# Substitutions in an antibody Fv modelled against a bacterial carrier domain-containing protein

The target was a bacterial carrier domain-containing protein, with the sequence: MTEILLKIINEILDRNGKESLQTLDVQLSLRNDLGFDSLDLAVLTVKIEDQFGIDIFQNGIVDKVYEIINVVSRSE

The starting Fv, numbered sequentially along each chain, was: VH: QVQLVQSGAEVKETGESLNISCKVSGNDVYGYTISWVRQMPGNGLEWMGRIDFEDLKTNYRPSFQGHVTISADKSTSTAYLQWRSLKASDTAMYYCARGTLIITPNSGTVLIIDIWGQGTMVTVSS VL: EIVMTQSPLTLPVTPGAPASISCRSSQSVVNDDGINLLDWYLQKPGQSPQLLIYLASLRFSGVPDRFSGSGSGTDFTLKISRVEAEDVGVYYCMQDLKLADFGQGTRLEIK

Predicted starting complex, target first:
């Protein structure tokens, strides 16, 4: 699960012209630290749903990487 | 940005109790640990133990187990290091340090200690 | 408990010269996922320690690229390609499998 999440985040960063991460700190903010805008978050939602079959925003606001992990882990 | 702010310096006598604190401030609310690290005068760093802020479980280096107590208050985001009865050999600088989870390319997660408090100097006279 | 042994303990360096610090562990610091749980810290005079290198070879945010880490298993090296005056301090390796253990420290000095 975590390897797939890092890959997805790096795909979005690459699309934005930013360097790939070698590791992903679970405390990072998608918006403030990774610089994801609304389109990036939509792309993230689609990629997560494609891989894990869940909508990470279904039950509230998600911004921290660990919040994604928590949502995905509960579904598995 | 996350900061660890420790309580001020202490001058105590042998046999007294002491509680020093480490407050975590910033946007970090979950998924971390606090370690306590001792540095005796003129010496290197010595890891004492840690507390997981999620479940409040502690791990101690055996040499410190029973001599100090590590605890935390989730509601104030504050970790504590406590002595019931100080010894002269407890004279040292004490640091708290945050452990954060990172995701590695191998689908692993590991803790790394990335942020340190400013230190609390404790002087124990006999 | 894993004994972490650094060498040298004191390292006098001419400004602009390279520096190399060795850290050896009494047993493997590789976890079940094959990750080297070996980190490097710098404690500058009068300051708290700061993270330089984590997981043997990854530079922490804001750390200059003249710092690099290498090694695996039980044998690790921190290198500074060109030592600057601001690099003065004590360098520690640390393993963190279950209980953390620091090396005894290497004091880097400008001569």
């Amino acid at each position: 699960m975590t390897e797939i999440l890092l890959k997805i985040i790096n795909e979005i960063l690459d699309r934005n012209g930013k360097e790939s991460l070698q590791t992903l700190d679970v405390q990072l903010s998608l918006r403030n630290d990774l610089g994801f805008d609304s389109l990036d978050l939509a792309v993230l939602t689609v990629k997560i749903e494609d891989q894990f079959g869940i909508d990470i925003f279904q039950n509230g606001i998600v911004d921290k990487v660990y919040e994604i992990i928590n949502v995905v882990s509960r579904s598995e | 940005q996350v900061q660890l702010v420790q309580s001020g310096a202490e001058v105590k006598e042998t046999g007294e109790s002491l509680n020093i604190s480490c407050k975590v401030s910033g946007n970090d609310v979950y998924g971390y640990t606090i370690s306590w690290v001792r540095q005796m005068p003129g010496n290197g760093l010595e890891w004492m133990g840690r507390i997981d802020f999620e479940d409040l479980k502690t791990n101690y280096r055996p040499s410190f187990q029973g001599h100090v107590t590590i605890s935390a208050d989730k509601s104030t985001s504050t970790a504590y290091l406590q002595w019931r009865s100080l010894k002269a050999s407890d004279t040292a600088m004490y640091y708290c340090a945050r452990g954060t989870l990172i995701i590695t390319p191998n689908s692993g997660t590991v803790l790394i200690i990335d942020i340190w408090g400013q230190g609390t100097m404790v002087t124990v006279s006999s | 408990e894993i004994v972490m042994t650094q060498s040298p303990l004191t390292l006098p360096v001419t400004p602009g010269a390279p520096a190399s610090i060795s850290c050896r562990s009494s047993q493997s610091v590789v976890n079940d996922d094959g990750i080297n749980l070996l980190d490097w810290y710098l404690q500058k005079p009068g300051q708290s320690p700061q993270l330089l290198i984590y997981l043997a070879s990854l530079r922490f945010s804001g750390v200059p690229d003249r710092f690099s880490g290498s090694g695996s298993g039980t044998d690790f090296t921190l290198k500074i390609s060109r030592v600057e005056a601001e690099d003065v301090g004590v360098y520690y390796c640390m393993q963190d499998l279950k209980l953390a253990d620091f090396g005894q420290g290497t004091r880097l000095e400008i001569k």

All structures and effects on binding described here were computed rather than measured.

## Heavy-chain Tyr30Phe

The heavy-chain Tyr30Phe variant was predicted to bind less avidly than the starting design, which served as the initial reference. The substitution removed a hydroxyl from CDR-H1 while keeping the aromatic ring. Neither design could be placed reliably on the target, so the loss could not be traced to a contact.

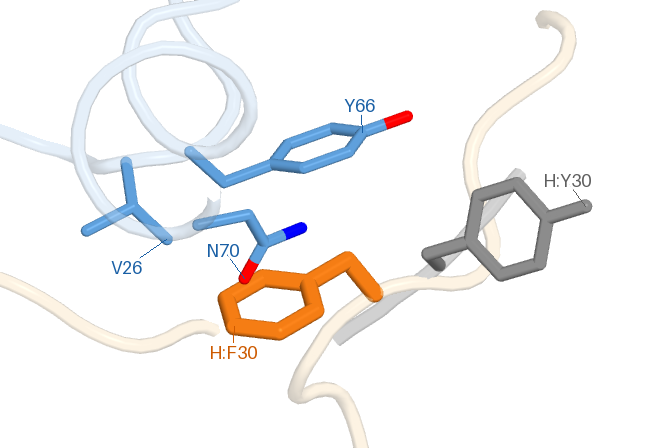
Heavy-chain Tyr30Phe with target Val26, Tyr66 and Asn70, showing the old side chain in gray, the new one in orange and target residues in blue. Each close-up shows one of several predicted models, with close polar atoms joined by dashes; only those that persist from model to model count as bonds in the text.

## Heavy-chain Asp28Glu/Thr100Val

With heavy-chain Asp28Glu/Thr100Val, the target was expected to be held more weakly. An acidic side chain in CDR-H1 was lengthened, and a hydroxyl in CDR-H3 gave way to a methyl group. The binding mode remained uncertain, and the two effects could not be separated.

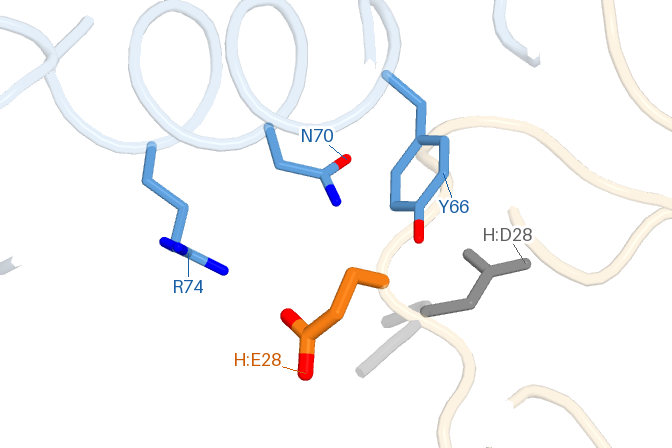
Heavy-chain Asp28Glu with target Tyr66, Asn70 and Arg74, the reference binder overlaid on the variant's pose.

## Heavy-chain Thr104Trp/Pro105Asn

The prediction for heavy-chain Thr104Trp/Pro105Asn was a loss of binding. The pair added a bulky ring to CDR-H3 and lifted the backbone constraint of proline, but yielded no dependable model of the complex.

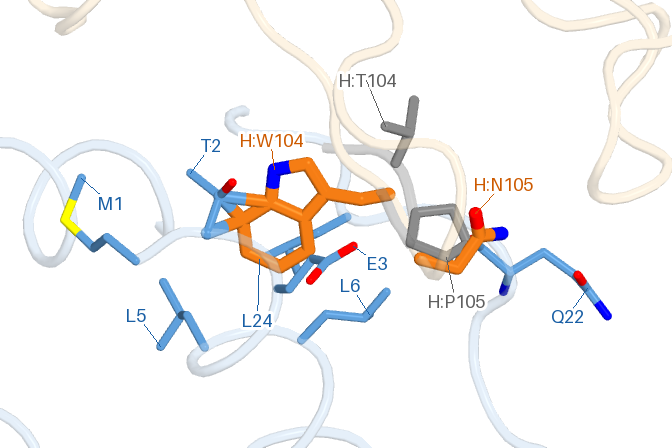
Heavy-chain Thr104Trp/Pro105Asn with target residues including Thr2, Leu6, Gln22 and Leu24.

## Light-chain Tyr54Asp

For light-chain Tyr54Asp, modelled binding worsened. An aromatic framework residue became small and acidic, although without a settled orientation on the target there were no contacts to explain the result.

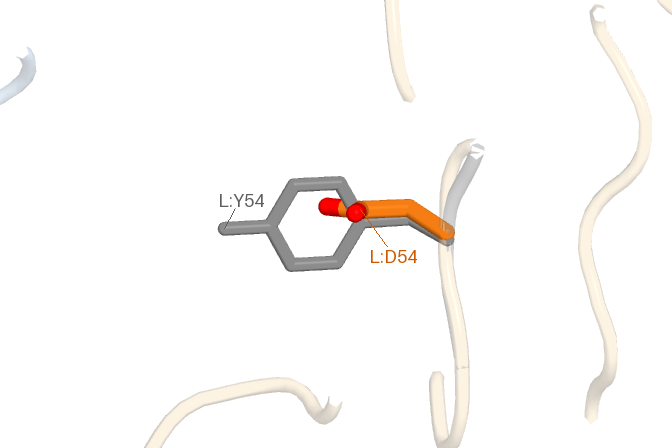
Light-chain Tyr54Asp, with the reference binder overlaid on the variant's pose and no target residue close enough to be drawn.

## Heavy-chain Ser107Phe/light-chain Tyr54Trp

The computed effect of heavy-chain Ser107Phe/light-chain Tyr54Trp was detrimental. Both substitutions added aromatic bulk, in CDR-H3 and the framework respectively, and the interface stayed unresolved.

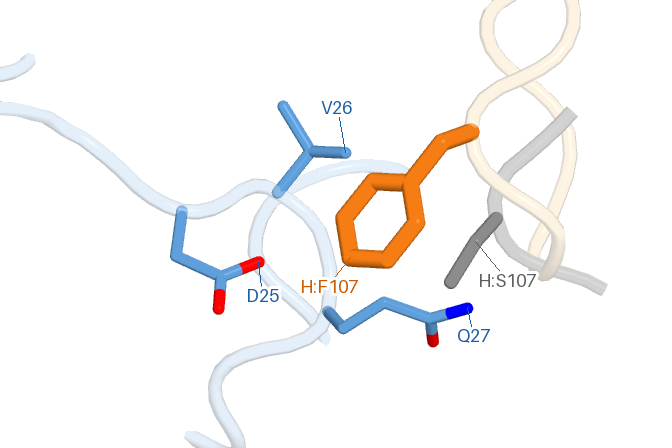
Heavy-chain Ser107Phe with target Asp25, Val26 and Gln27, the reference binder overlaid on the variant's pose.

## Heavy-chain Thr100Arg/Thr104Ser

The heavy-chain Thr100Arg/Thr104Ser variant was predicted to bind less avidly than the reference. CDR-H3 gained a positive charge at one position and lost a methyl group at the other. Its placement was too uncertain to suggest a cause.

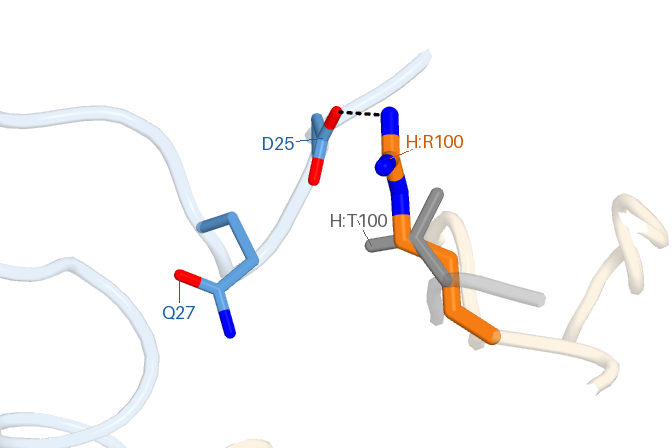
Heavy-chain Thr100Arg with target Asp25 and Gln27.

## Heavy-chain Tyr30Leu

With heavy-chain Tyr30Leu, a weaker hold on the target was expected. Leucine kept this CDR-H1 position hydrophobic but lacked both ring and hydroxyl. No credible binding mode emerged, and the starting design remained the reference.

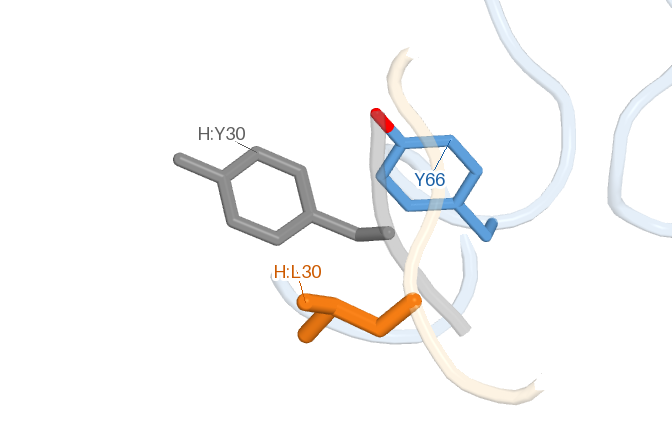
Heavy-chain Tyr30Leu with target Tyr66.

## Heavy-chain Pro105Val/Ser107Gly

The prediction for heavy-chain Pro105Val/Ser107Gly was a gain in binding, and this variant became the reference. Unlike its parent, it adopted a well-defined pose. In CDR-H3, Val105 packed against target Leu6 and Gln22 and formed a backbone-to-backbone hydrogen bond with Gln22, while the Gly107 backbone hydrogen-bonded to target Thr2.

Valine offers a branched hydrophobic side chain and the backbone NH that proline lacks, and glycine permits turns that other residues disfavor. Together they may have let the loop settle against the target, but this comparison could not apportion the credit.

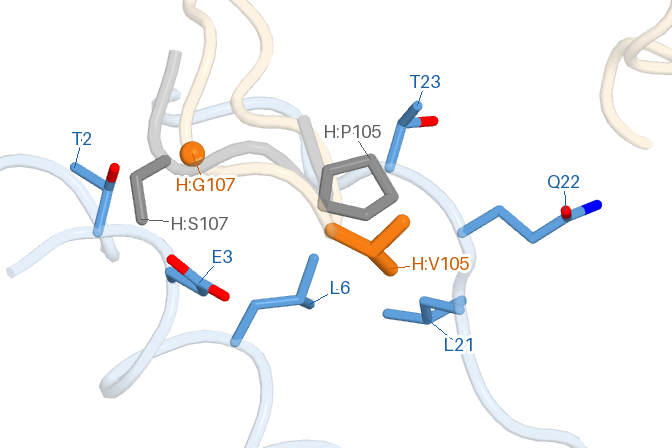
Heavy-chain Pro105Val/Ser107Gly with target Thr2, Glu3, Leu6, Leu21, Gln22 and Thr23.

## Heavy-chain Thr104Glu/Val105Asp

For heavy-chain Thr104Glu/Val105Asp, modelled binding worsened sharply. In the reference, Thr104 rested on target Thr23, and Val105 on target Leu6 and Gln22. The variant no longer had a reliable pose. Adjacent carboxylates are costly to remove from water and probably suited this uncharged patch poorly, though either could have been responsible.

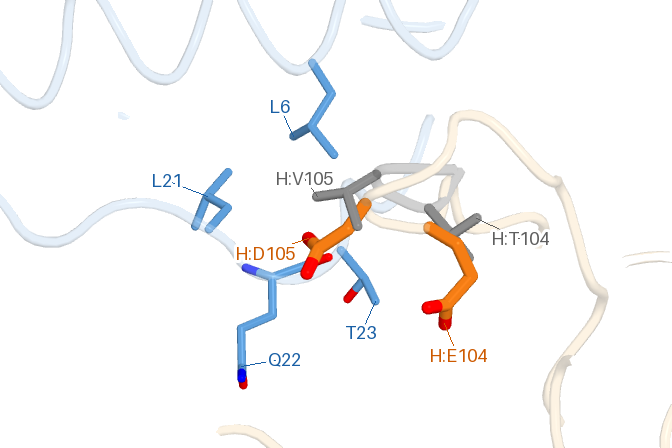
Heavy-chain Thr104Glu/Val105Asp with target Leu6, Leu21, Gln22 and Thr23.

## Heavy-chain Ile102Leu

The computed effect of heavy-chain Ile102Leu was strongly favorable, and the substitution was carried forward. Both residues lay in CDR-H3 against the target strand formed by Thr23, Leu24 and Asp25, so the contacts alone did not explain the gain. Leucine branches one carbon farther from the backbone than isoleucine, which may have allowed a closer fit.

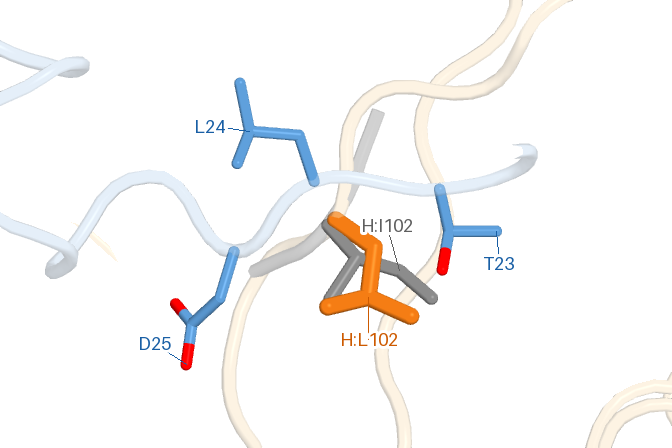
Heavy-chain Ile102Leu with target Thr23, Leu24 and Asp25.

## Heavy-chain Gly107Ser

The heavy-chain Gly107Ser variant was predicted to bind far less avidly than the reference. Gly107 had only grazed target Glu3 in that design, yet restoring serine left the complex without a dependable pose. This isolated glycine as important in the present loop, probably through backbone freedom or lack of bulk rather than direct contact.

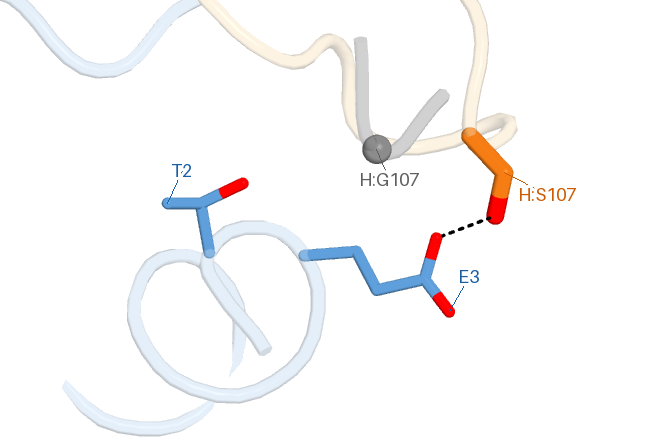
Heavy-chain Gly107Ser with target Thr2 and Glu3.

## Heavy-chain Asp28Leu/Leu102Val

With heavy-chain Asp28Leu/Leu102Val, the target was expected to be held much more weakly. Asp28 in CDR-H1 had hydrogen-bonded to and packed against target Tyr66, and had made a backbone hydrogen bond to target Gln27. Leu28 merely packed against Gln27, while heavy-chain Val29 came to rest on Tyr66.

Val102 kept the same partners on the target strand, but is shorter than leucine and, like isoleucine, branches beside the backbone. The lost hydrogen bonds, a poorer fit on the strand, or both could have accounted for the decline.

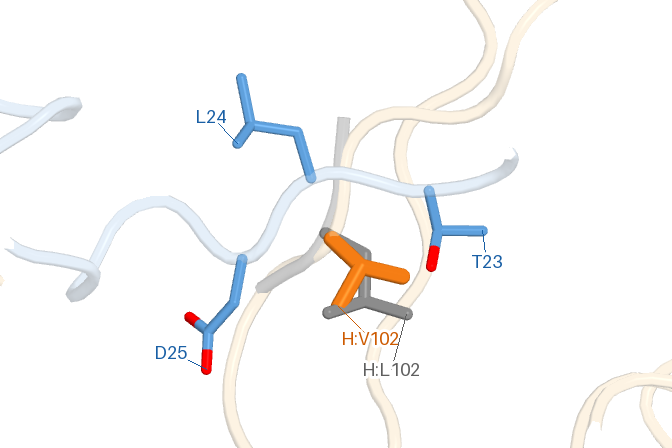
Heavy-chain Leu102Val with target Thr23, Leu24 and Asp25.

## Heavy-chain Thr100Lys/Asn106Leu

The prediction for heavy-chain Thr100Lys/Asn106Leu was a gain in binding, and both CDR-H3 substitutions entered the reference. Thr100 had hydrogen-bonded to target Asp25; Lys100 kept the packing there and formed a salt bridge instead. Position 106 made only marginal contact with target Glu3, before and after.

Elsewhere in the heavy chain, Asp114 no longer lay close to the like charge of target Asp25. Asp28 gained a hydrogen bond to target Gln27, Tyr32 packed against that same residue, and Thr104 packed against target Thr23. Better charge complementarity was a plausible explanation, but lysine was never tested alone. Arginine at position 100 had also failed to help the starting design when paired with Thr104Ser, so any benefit of positive charge may have depended on context.

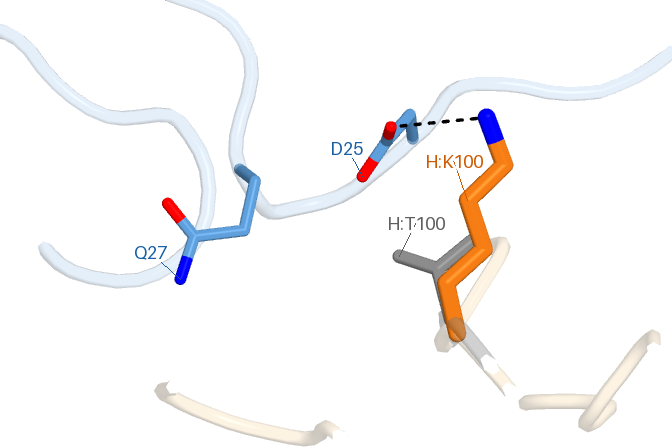
Heavy-chain Thr100Lys with target Asp25 and Gln27.

## Heavy-chain Ile103Val

For heavy-chain Ile103Val, modelled binding worsened greatly. Ile103 in CDR-H3 had packed against target Thr2, Leu6 and Leu24. Valine preserved the Thr2 contact and the backbone-to-backbone hydrogen bond with Leu24, but no longer packed against either leucine.

The loss spread along the loop: heavy-chain Leu102 and Thr104 lost their packing on target Leu24 and Thr23, respectively, and Gly108 lost its backbone hydrogen bond to target Thr2. The extra carbon of isoleucine apparently helped to anchor CDR-H3 between the target's helix and strand.

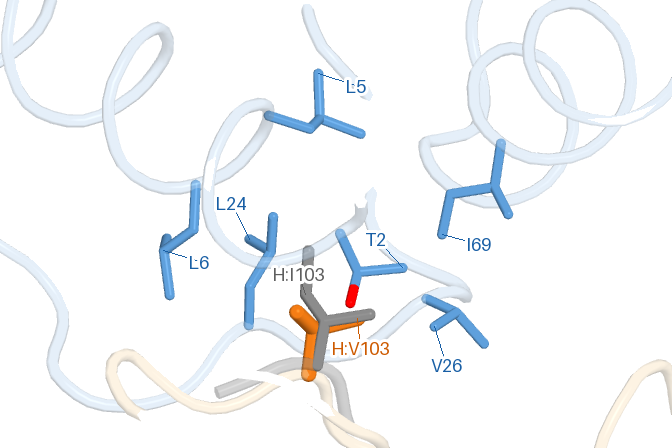
Heavy-chain Ile103Val with target Thr2, Leu5, Leu6, Leu24, Val26 and Ile69.

## Heavy-chain Ile103Arg/light-chain Leu55Ile

The computed effect of heavy-chain Ile103Arg/light-chain Leu55Ile was strongly detrimental. The variant could not be placed with confidence, and the reference was retained. Light-chain Leu55 in CDR-L2 had only brushed target Thr23, whereas heavy-chain Ile103 had sat against target Thr2, Leu6 and Leu24. A long, charged arginine at this largely hydrophobic site was the likelier cause, although it was not isolated.

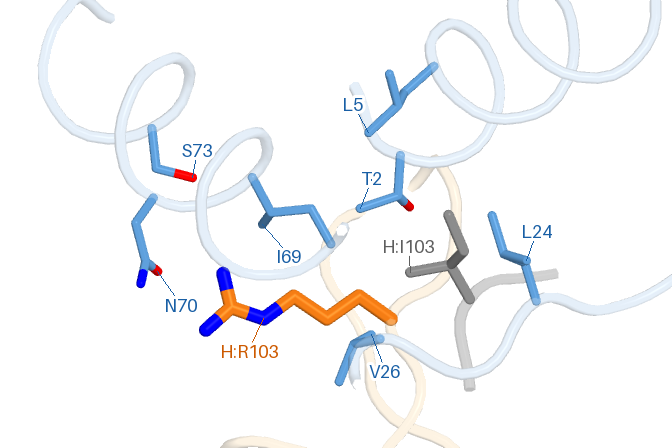
Heavy-chain Ile103Arg with target residues including Thr2, Leu5, Leu24, Val26 and Ile69, the variant overlaid on the reference's pose.

## The final design and the preferences of the target

The best design carried heavy-chain Thr100Lys/Ile102Leu/Pro105Val/Asn106Leu/Ser107Gly and an unchanged light chain. It had a confidently modelled interface and was predicted to bind far better than the starting Fv.

Its sequence was: VH: QVQLVQSGAEVKETGESLNISCKVSGNDVYGYTISWVRQMPGNGLEWMGRIDFEDLKTNYRPSFQGHVTISADKSTSTAYLQWRSLKASDTAMYYCARGKLLITVLGGTVLIIDIWGQGTMVTVSS VL: EIVMTQSPLTLPVTPGAPASISCRSSQSVVNDDGINLLDWYLQKPGQSPQLLIYLASLRFSGVPDRFSGSGSGTDFTLKISRVEAEDVGVYYCMQDLKLADFGQGTRLEIK

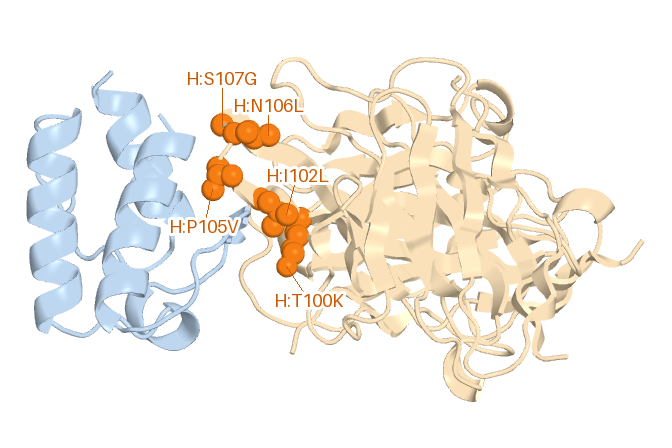
The final complex, with the target in pale blue, the binder in pale orange and side chains that differ from the start as orange spheres.

The predictions favored a CDR-H3 laid along target residues 22–26, with heavy-chain Leu101, Ile103 and Val105 pairing backbone to backbone with target Val26, Leu24 and Gln22, respectively. The clearest preferences, each supported by a single substitution, were for leucine at heavy-chain position 102 against the strand, isoleucine at 103 to reach the target's leucines, and glycine at 107. Hydrophobic Val105 beside target Leu6 and positively charged Lys100 beside target Asp25 were favored only as members of pairs.

CDR-H1 supplied polar and aromatic contacts. Heavy-chain Asp28 hydrogen-bonded to target Gln27 and Tyr66 and formed a salt bridge with target Lys64. Heavy-chain Tyr30 packed against target Val26 and Tyr66 and hydrogen-bonded to target Asn70, while Tyr32 rested on target Gln27. Light-chain Tyr54 and Leu58 completed the interface at target Thr23 and Gln22, respectively.

The predictions argued against shortening heavy-chain Ile103 or restoring serine at 107. With less certainty, they also disfavored charged side chains at heavy-chain positions 103–105 and the loss of the polar or aromatic groups of heavy-chain Asp28, heavy-chain Tyr30 and light-chain Tyr54.